# Substitutions in an antibody Fv modelled against a DUF2958 protein

The target is a bacterial DUF2958 domain-containing protein.

Target sequence: MKLMTKELEKRFAEVGDQSQSSNPLIIAKFFAPSHSATWYATELDVENSICFGYVTGLAFDEWGTFSITELESLQLPFGLHVERDRFFKEIRFKELIKEQDIDLEHY

Starting Fv, with its heavy chain (HC) and light chain (LC) each numbered sequentially: VH: EVQLVESGGGLVQPGGSLRLSCAASGFTFSDYAMTWVRQAPGKGLEWVSVIWTDGLTTYADSVKGRFTISRHNSKNTLFLQMNSLRAEDTAVYYCARRDSRTGLDVWGQGTTVTVSS VL: DIQMTQSPSSLSASVGDRVTITCRASQSIRNFLNWYQQKPGKAPKLLIFAASKLQTGAPSRFSGSGSGTDFTLTISSLQPEDFATYYCQQKFSFSAWTFGQGTKLEIK

Here is the predicted structure of the unmutated complex.
């Protein structure tokens, strides 16, 4: 499944660099349907297809980068692939934490 | 005394199979992603595969389709099943703990795989 | 994958020398760059993470600098036990944490 759209690329560009924010806007959500892994994207390097964001469900929840190309290439059980949550509404990081039980004790 | 110990290396013919094991101790194994890294004789380090705590796996293109990483959390053991082995798979295979904040912070001593006629 | 290129491939230096090894990424990796030391016959050991942060247990004579695409590992006063090969590694990719080809440091 193609995870990035022209609309999302435009939106990431409009929001721009969030590296100075303690409460960045989460613009997109990607998830592995057969697993608990979830990637919340706040920034996009469109030239390299790399996001910066918050990753949950893999190990300790952690800020980091992830390649959209790599996520698209993951082979999941039953022919599943990483998906973009098409119903995801943009949300500030601190609001996301309040809505979800995210463990932050490791920061 | 966080420790990783690899085993299962040996000599195998091209086209053969081998299963590597990595025994973990001194930490909560199920909380960490685990990885295999290999080093061909006289060469540099090459990332091979990662398995995360939810069972998600990824592979280097050079081994995709031939190698399978797996874990048994209750036995604190990581595995690498290597099929369709080739001469270029000859290497020391290291298992490593993947700490998402820092990096590959704990390594085993490695196990040697030799693929030769 | 992000390509990591180290320079030089090898060097010789004397005990007490200041040694500099460089690493270049094929694209910006911000500060997501690690350094490892590997002594002959041994497993690699994490020295530096986040480009400049010293790993617990690593000697303070090791330091790292850089961001974006160009990074440097410095040994302020070379010791006999520093004879090793040094690898940079990008941690910018989600899973494919690729290594540079290594820099072999030989003690004169």

All structures and binding outcomes here come from prediction rather than measurement.

## Trial 1: HC L104M

Given HC L104M, the variant is expected to roughly equal the baseline, here the starting Fv, in binding the target. Neither leucine nor methionine at this CDR-H3 position makes a persistent target contact, which probably explains why the exchange matters little. Leu104 is retained.

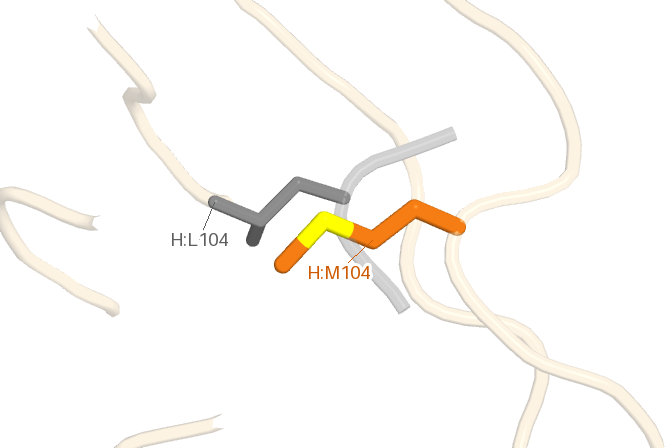
HC L104M is shown with the old side chain in gray and the new one in orange; target residues, blue in close-ups, are too distant to appear here. In every panel, a dashed line is a polar contact in that particular model; some don't hold up in repeat predictions, and the text doesn't count them.

## Trial 2: LC F94L

LC F94L is predicted to leave the Fv binding the target far more tightly than the baseline. In CDR-L3, Phe94 lies against target Trp39, Leu58, Phe66, Glu70 and Leu71. Leu94 instead meets target Val55, Glu62 and Gly64, and its backbone hydrogen-bonds to that of target Thr65.

The smaller side chain may let the loop settle against the target strand carrying Thr65, close enough for the main chains to pair. The substitution enters the baseline.

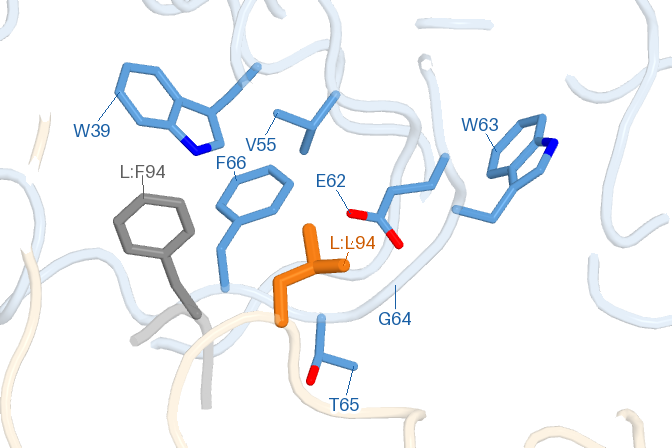
LC F94L is shown with target Trp39, Val55, Glu62, Trp63, Gly64, Thr65 and Phe66.

## Trial 3: HC R98P

Built from the updated baseline, the HC R98P variant is modelled as a much weaker binder. Arg98 in CDR-H3 forms a salt bridge with target Glu62, whereas the proline variant cannot be placed reliably on the target. Proline removes the positive charge and restricts the backbone, and either effect could contribute. Arg98 stays.

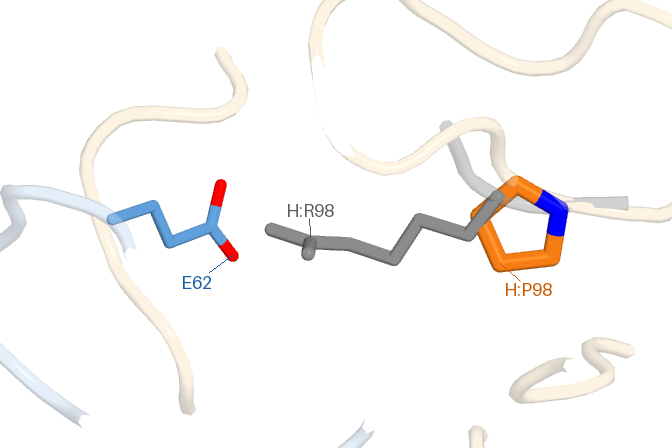
HC R98P is shown with target Glu62.

## Trial 4: LC F92E

For LC F92E, the computed result is a large loss of binding relative to the baseline. Phe92 in CDR-L3 rests against target Phe52 and Thr65 and hydrogen-bonds to the latter through its backbone. Glu92 hydrogen-bonds to target Thr65 and the backbone of target Ser67, but gives up the aromatic packing.

Nearby, LC Ser93 takes over the main-chain pairing with target Thr65, and LC Leu94 leaves target Val55, Glu62 and Gly64 for Trp39. The phenyl ring therefore seems to hold the loop in position, a role the new polar bonds do not fill. Phe92 is kept.

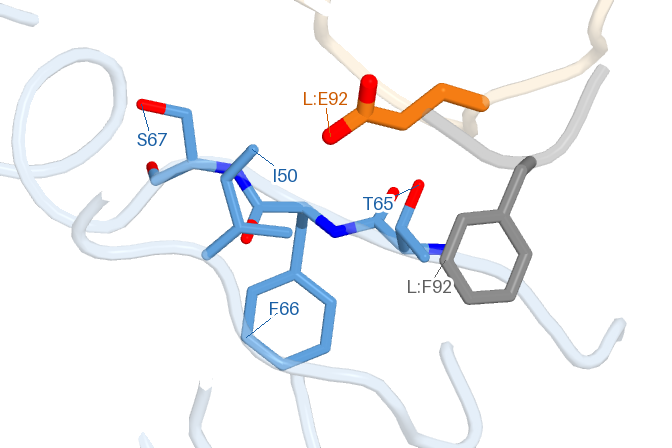
LC F92E is shown with target Ile50, Thr65, Phe66 and Ser67, with the old binder laid onto the new pose.

## Trial 5: LC S93Y

In the prediction, LC S93Y makes the Fv bind worse than the baseline. Ser93 in CDR-L3 only grazes target Thr65. Tyr93 bonds to that residue through its backbone, lies against target Phe66 and Ser67, and hydrogen-bonds to target Glu70. These added contacts do not explain the loss, and the substitution is dropped.

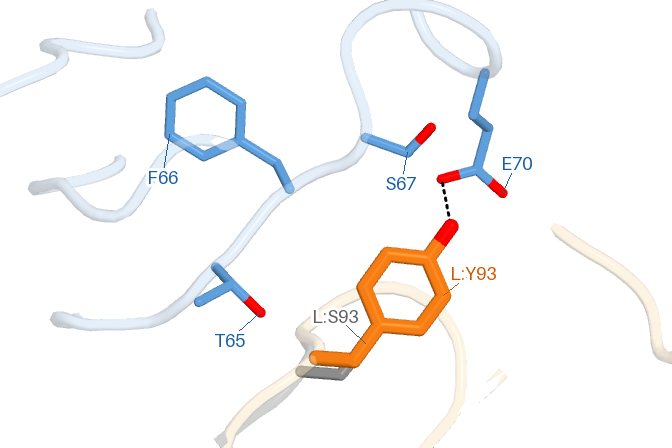
LC S93Y is shown with target Thr65, Phe66, Ser67 and Glu70.

## Trial 6: HC T58L

With HC T58L, the variant is expected to fall short of the baseline in binding. Thr58 in CDR-H2 is at the fringe of the interface, just reaching target Glu70, and Leu58 only brushes target Glu70 and Leu74. Leucine may add nonpolar surface beside a carboxylate without burying enough of it to help. Thr58 remains.

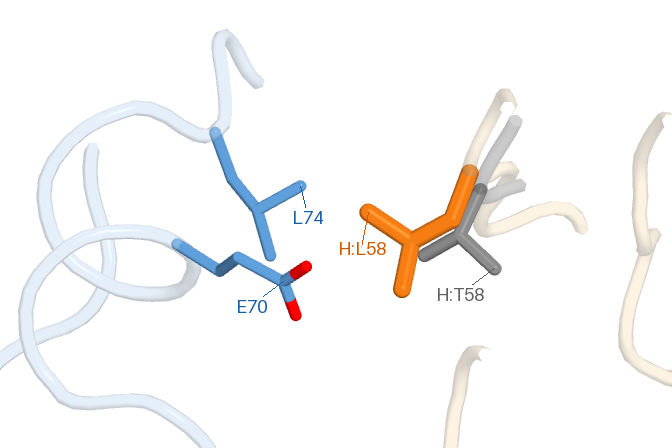
HC T58L is shown with target Glu70 and Leu74.

## Trial 7: HC D54L

HC D54L is predicted to leave the Fv binding more tightly than the baseline. Asp54 in CDR-H2 contacts target His35 and hydrogen-bonds to the backbone of target Ser36 and Ala37. Leu54 keeps the histidine contact and gives up those bonds.

A charged group pays to shed water on entering an interface, and the aspartate's hydrogen bonds may not repay that cost. Leucine offers packing without this penalty. It is carried forward.

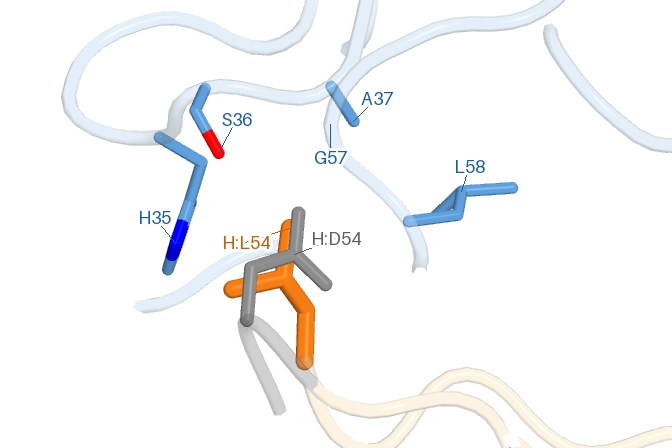
HC D54L is shown with target His35, Ser36, Ala37, Gly57 and Leu58.

## Trial 8: HC L56W

The HC L56W variant, built from that new baseline, is the stronger binder in the model. Leu56 in CDR-H2 sits against target Leu58 and Leu74. Trp56 preserves these contacts and adds packing and a hydrogen bond with target Glu70. The indole plausibly suits this mixed surface because it combines a broad nonpolar face with an NH donor.

Elsewhere, HC Leu54 gains contact with target Leu58 and Leu76, and LC Leu94 with target Thr65, although HC Thr53 loses its main-chain pairing with target Leu58. Trp56 joins the baseline.

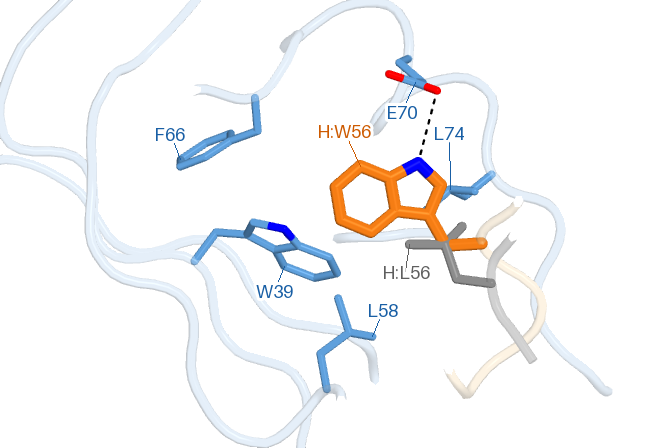
HC L56W is shown with target Trp39, Leu58, Phe66, Glu70 and Leu74.

## Trial 9: HC R98N

For HC R98N, the predicted result is a large loss of binding against the baseline. The salt bridge from CDR-H3 to target Glu62 becomes a hydrogen bond from the shorter, neutral asparagine. A polar contact alone appears insufficient, which suggests that the missing charge also matters in the proline variant. Arg98 is retained.

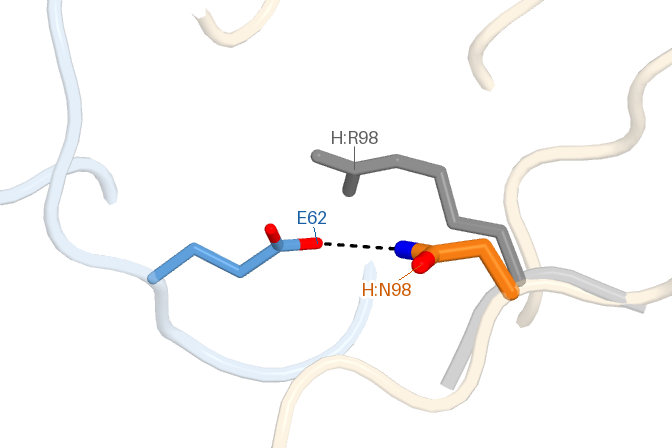
HC R98N is shown with target Glu62.

## Trial 10: HC R101H

As modelled, HC R101H makes the Fv bind about as well as the baseline. Arg101 in CDR-H3 has no stable partner on the target, while His101 reaches target His106. That residue lies near the end of the target chain, where a contact may be worth little. The baseline is unchanged.

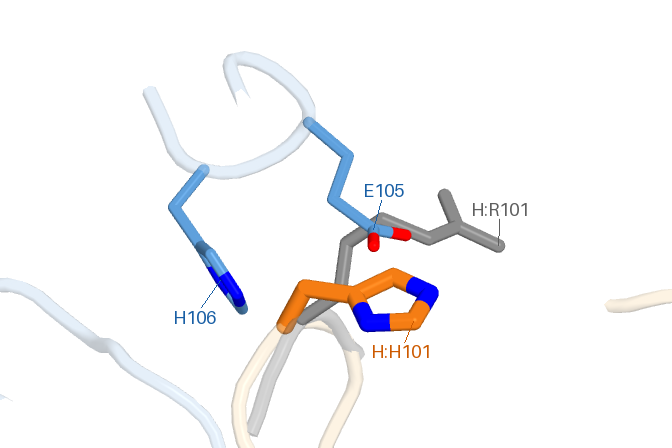
HC R101H is shown with target Glu105 and His106.

## Trial 11: HC T53L

Given HC T53L, binding is expected to fall below that of the baseline. Thr53 in CDR-H2 rests against target Leu58 and hydrogen-bonds to its backbone. Leu53 contacts target Leu58 and Ala59 but has no hydroxyl to make that bond, and neighbouring HC Leu54 loses touch with target Leu76. The added packing apparently does not offset these losses, and Thr53 stays.

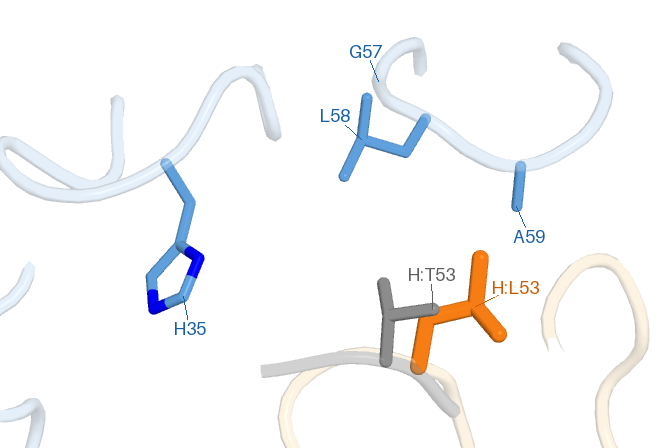
HC T53L is shown with target His35, Gly57, Leu58 and Ala59.

## Trial 12: HC Y32M

HC Y32M is predicted to leave the Fv binding less tightly than the baseline. Tyr32 in CDR-H1 lies against target Phe60, whereas Met32 holds no lasting contact. A flat, rigid ring is probably a better partner for this loop phenylalanine than a flexible thioether chain. Tyr32 is kept.

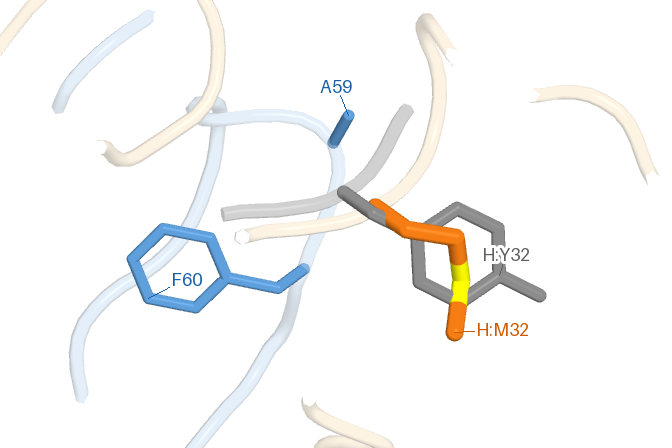
HC Y32M is shown with target Ala59 and Phe60.

## Trial 13: HC T53I

Derived from the same baseline, the HC T53I variant is computed to be a far weaker binder. Ile53 still touches target Leu58, but the hydrogen bond to its backbone disappears, as does the contact between HC Leu54 and target Leu76.

Isoleucine keeps threonine's β-branching, so the two substitutions at this CDR-H2 position point to the hydroxyl, small size or both as what matters. The contacts do not establish why isoleucine costs more than leucine. Thr53 again stays.

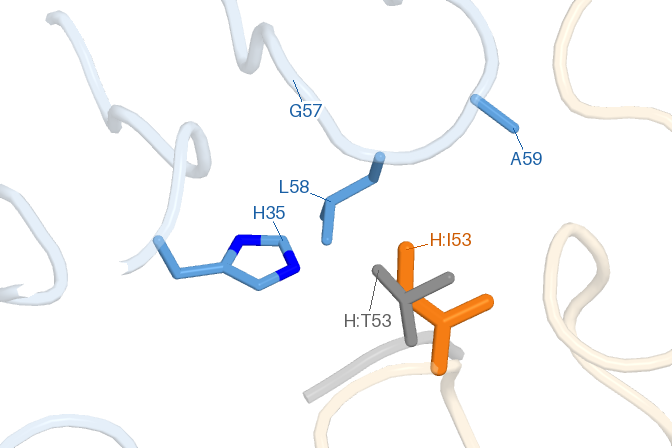
HC T53I is shown with target His35, Gly57, Leu58 and Ala59.

## Trial 14: LC F32W

For LC F32W, the modelled result is a large drop in binding from the baseline. Both rings at this CDR-L1 position contact target Phe52 and Trp63, so the contacts leave the drop unexplained. One possibility is that the site fits a phenyl ring closely and accommodates the larger indole poorly. Phe32 remains.

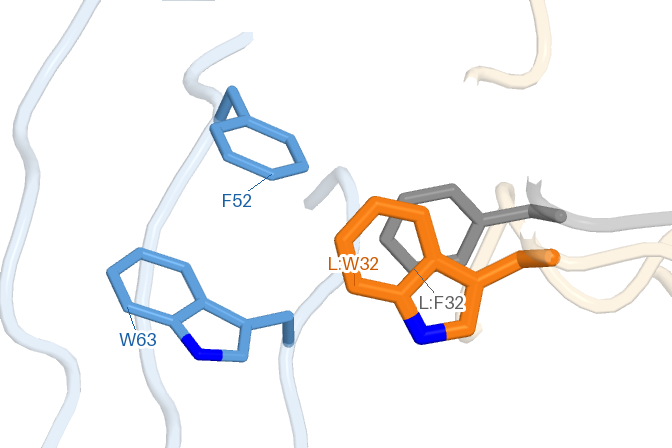
LC F32W is shown with target Phe52 and Trp63.

## Trial 15: HC L54K

By prediction, HC L54K makes the Fv bind worse than the baseline. Leu54 in CDR-H2 now nestles among target Ala32, His35, Leu58 and Leu76, while Lys54 merely skims target Ser36, Gly57 and Leu58. HC Trp56 picks up target Ala32 and Leu76, but packing is lost between HC Thr53 and target Leu58, and between LC Leu94 and target Thr65.

Leucine thus outperforms both aspartate and lysine, suggesting that this largely nonpolar patch disfavors charge of either sign. Leu54 is retained.

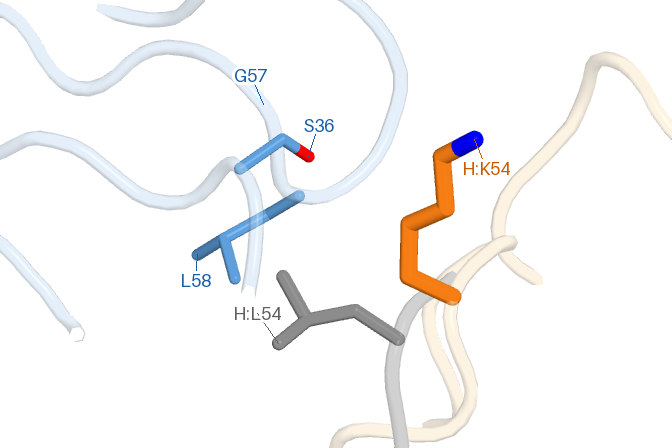
HC L54K is shown with target Ser36, Gly57 and Leu58, with the old binder laid onto the new pose.

## Trial 16: LC S93Y

With LC S93Y repeated on a baseline that now carries HC D54L/L56W, the variant is again expected to fall short in binding. Ser93 makes only glancing contact with target Thr65, whereas Tyr93 leans on it and hydrogen-bonds to target Glu70. The contacts still offer no explanation, but a loss in both backgrounds suggests that CDR-L3 tolerates a bulky ring poorly here. Ser93 stays.

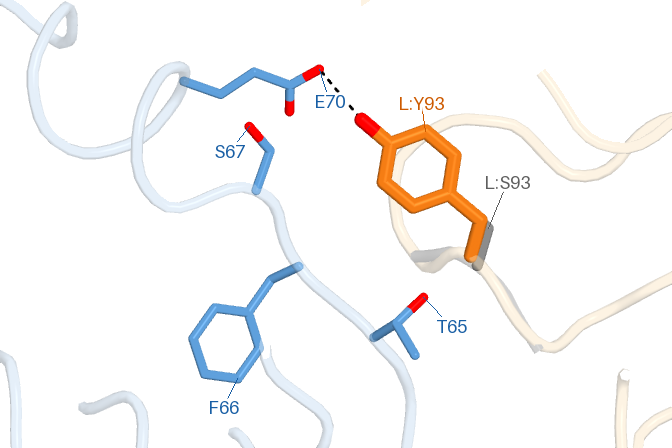
LC S93Y is shown with target Thr65, Phe66, Ser67 and Glu70.

## Trial 17: HC R98K

HC R98K is predicted to leave the Fv binding less tightly than the baseline. Lys98 preserves the salt bridge from CDR-H3 to target Glu62, although LC Leu94 no longer packs against target Thr65.

The penalty is smaller than for proline or asparagine, consistent with positive charge supplying much of this position's value. Arginine's longer reach and planar guanidinium group may supply the rest. Arg98 is kept.

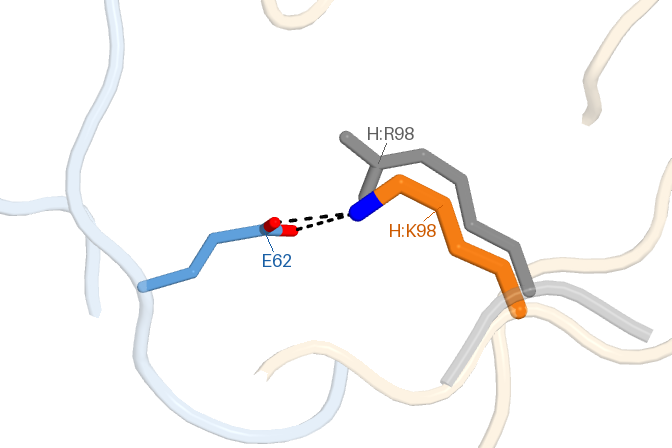
HC R98K is shown with target Glu62.

## Final design

The best design combines HC D54L/L56W with LC F94L. It is predicted to bind far better than the starting Fv, and its interface is modelled with confidence.

Final sequence: VH: EVQLVESGGGLVQPGGSLRLSCAASGFTFSDYAMTWVRQAPGKGLEWVSVIWTLGWTTYADSVKGRFTISRHNSKNTLFLQMNSLRAEDTAVYYCARRDSRTGLDVWGQGTTVTVSS VL: DIQMTQSPSSLSASVGDRVTITCRASQSIRNFLNWYQQKPGKAPKLLIFAASKLQTGAPSRFSGSGSGTDFTLTISSLQPEDFATYYCQQKFSLSAWTFGQGTKLEIK

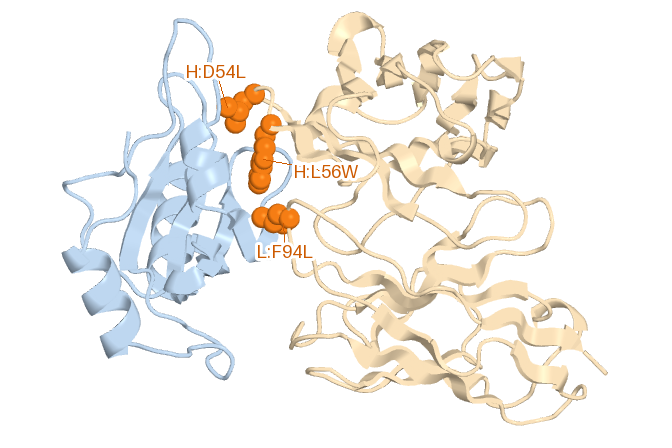
The whole final complex is shown with the target in pale blue, the binder in pale orange and the side chains that differ from the start as orange spheres.

## What the target wants from a binder

Along the target strand from Glu62 to Phe66, the predictions favor a CDR-L3 that pairs its backbone with target Thr65, using an aromatic LC Phe92, a small LC Ser93 and an aliphatic LC Leu94. Beside it, LC Phe32 supplies a phenyl ring for target Phe52 and Trp63. Target Glu62 calls for a positive partner, best provided by arginine among the residues tried at HC 98. The model also has salt bridges from LC Lys91 to target Glu62 and from LC Arg30 to target Glu43, though neither is tested by substitution.

Around target Leu58, the predictions favor a largely hydrophobic CDR-H2 with well-placed hydrogen bonds. HC Leu54 covers the nonpolar patch, HC Trp56 spans target Leu58, Leu74 and Glu70, and HC Thr53 bonds to the target backbone. In CDR-H1, HC Tyr32 gives target Phe60 an aromatic partner.

The predictions disfavor charge at HC 54, glutamate at LC 92, neutral residues at HC 98, larger aliphatic replacements for HC Thr53 or Thr58, and loss of the ring at HC 32. They also disfavor tryptophan at LC 32, tyrosine at LC 93 and phenylalanine at LC 94, even though each of these rings makes contact with the target.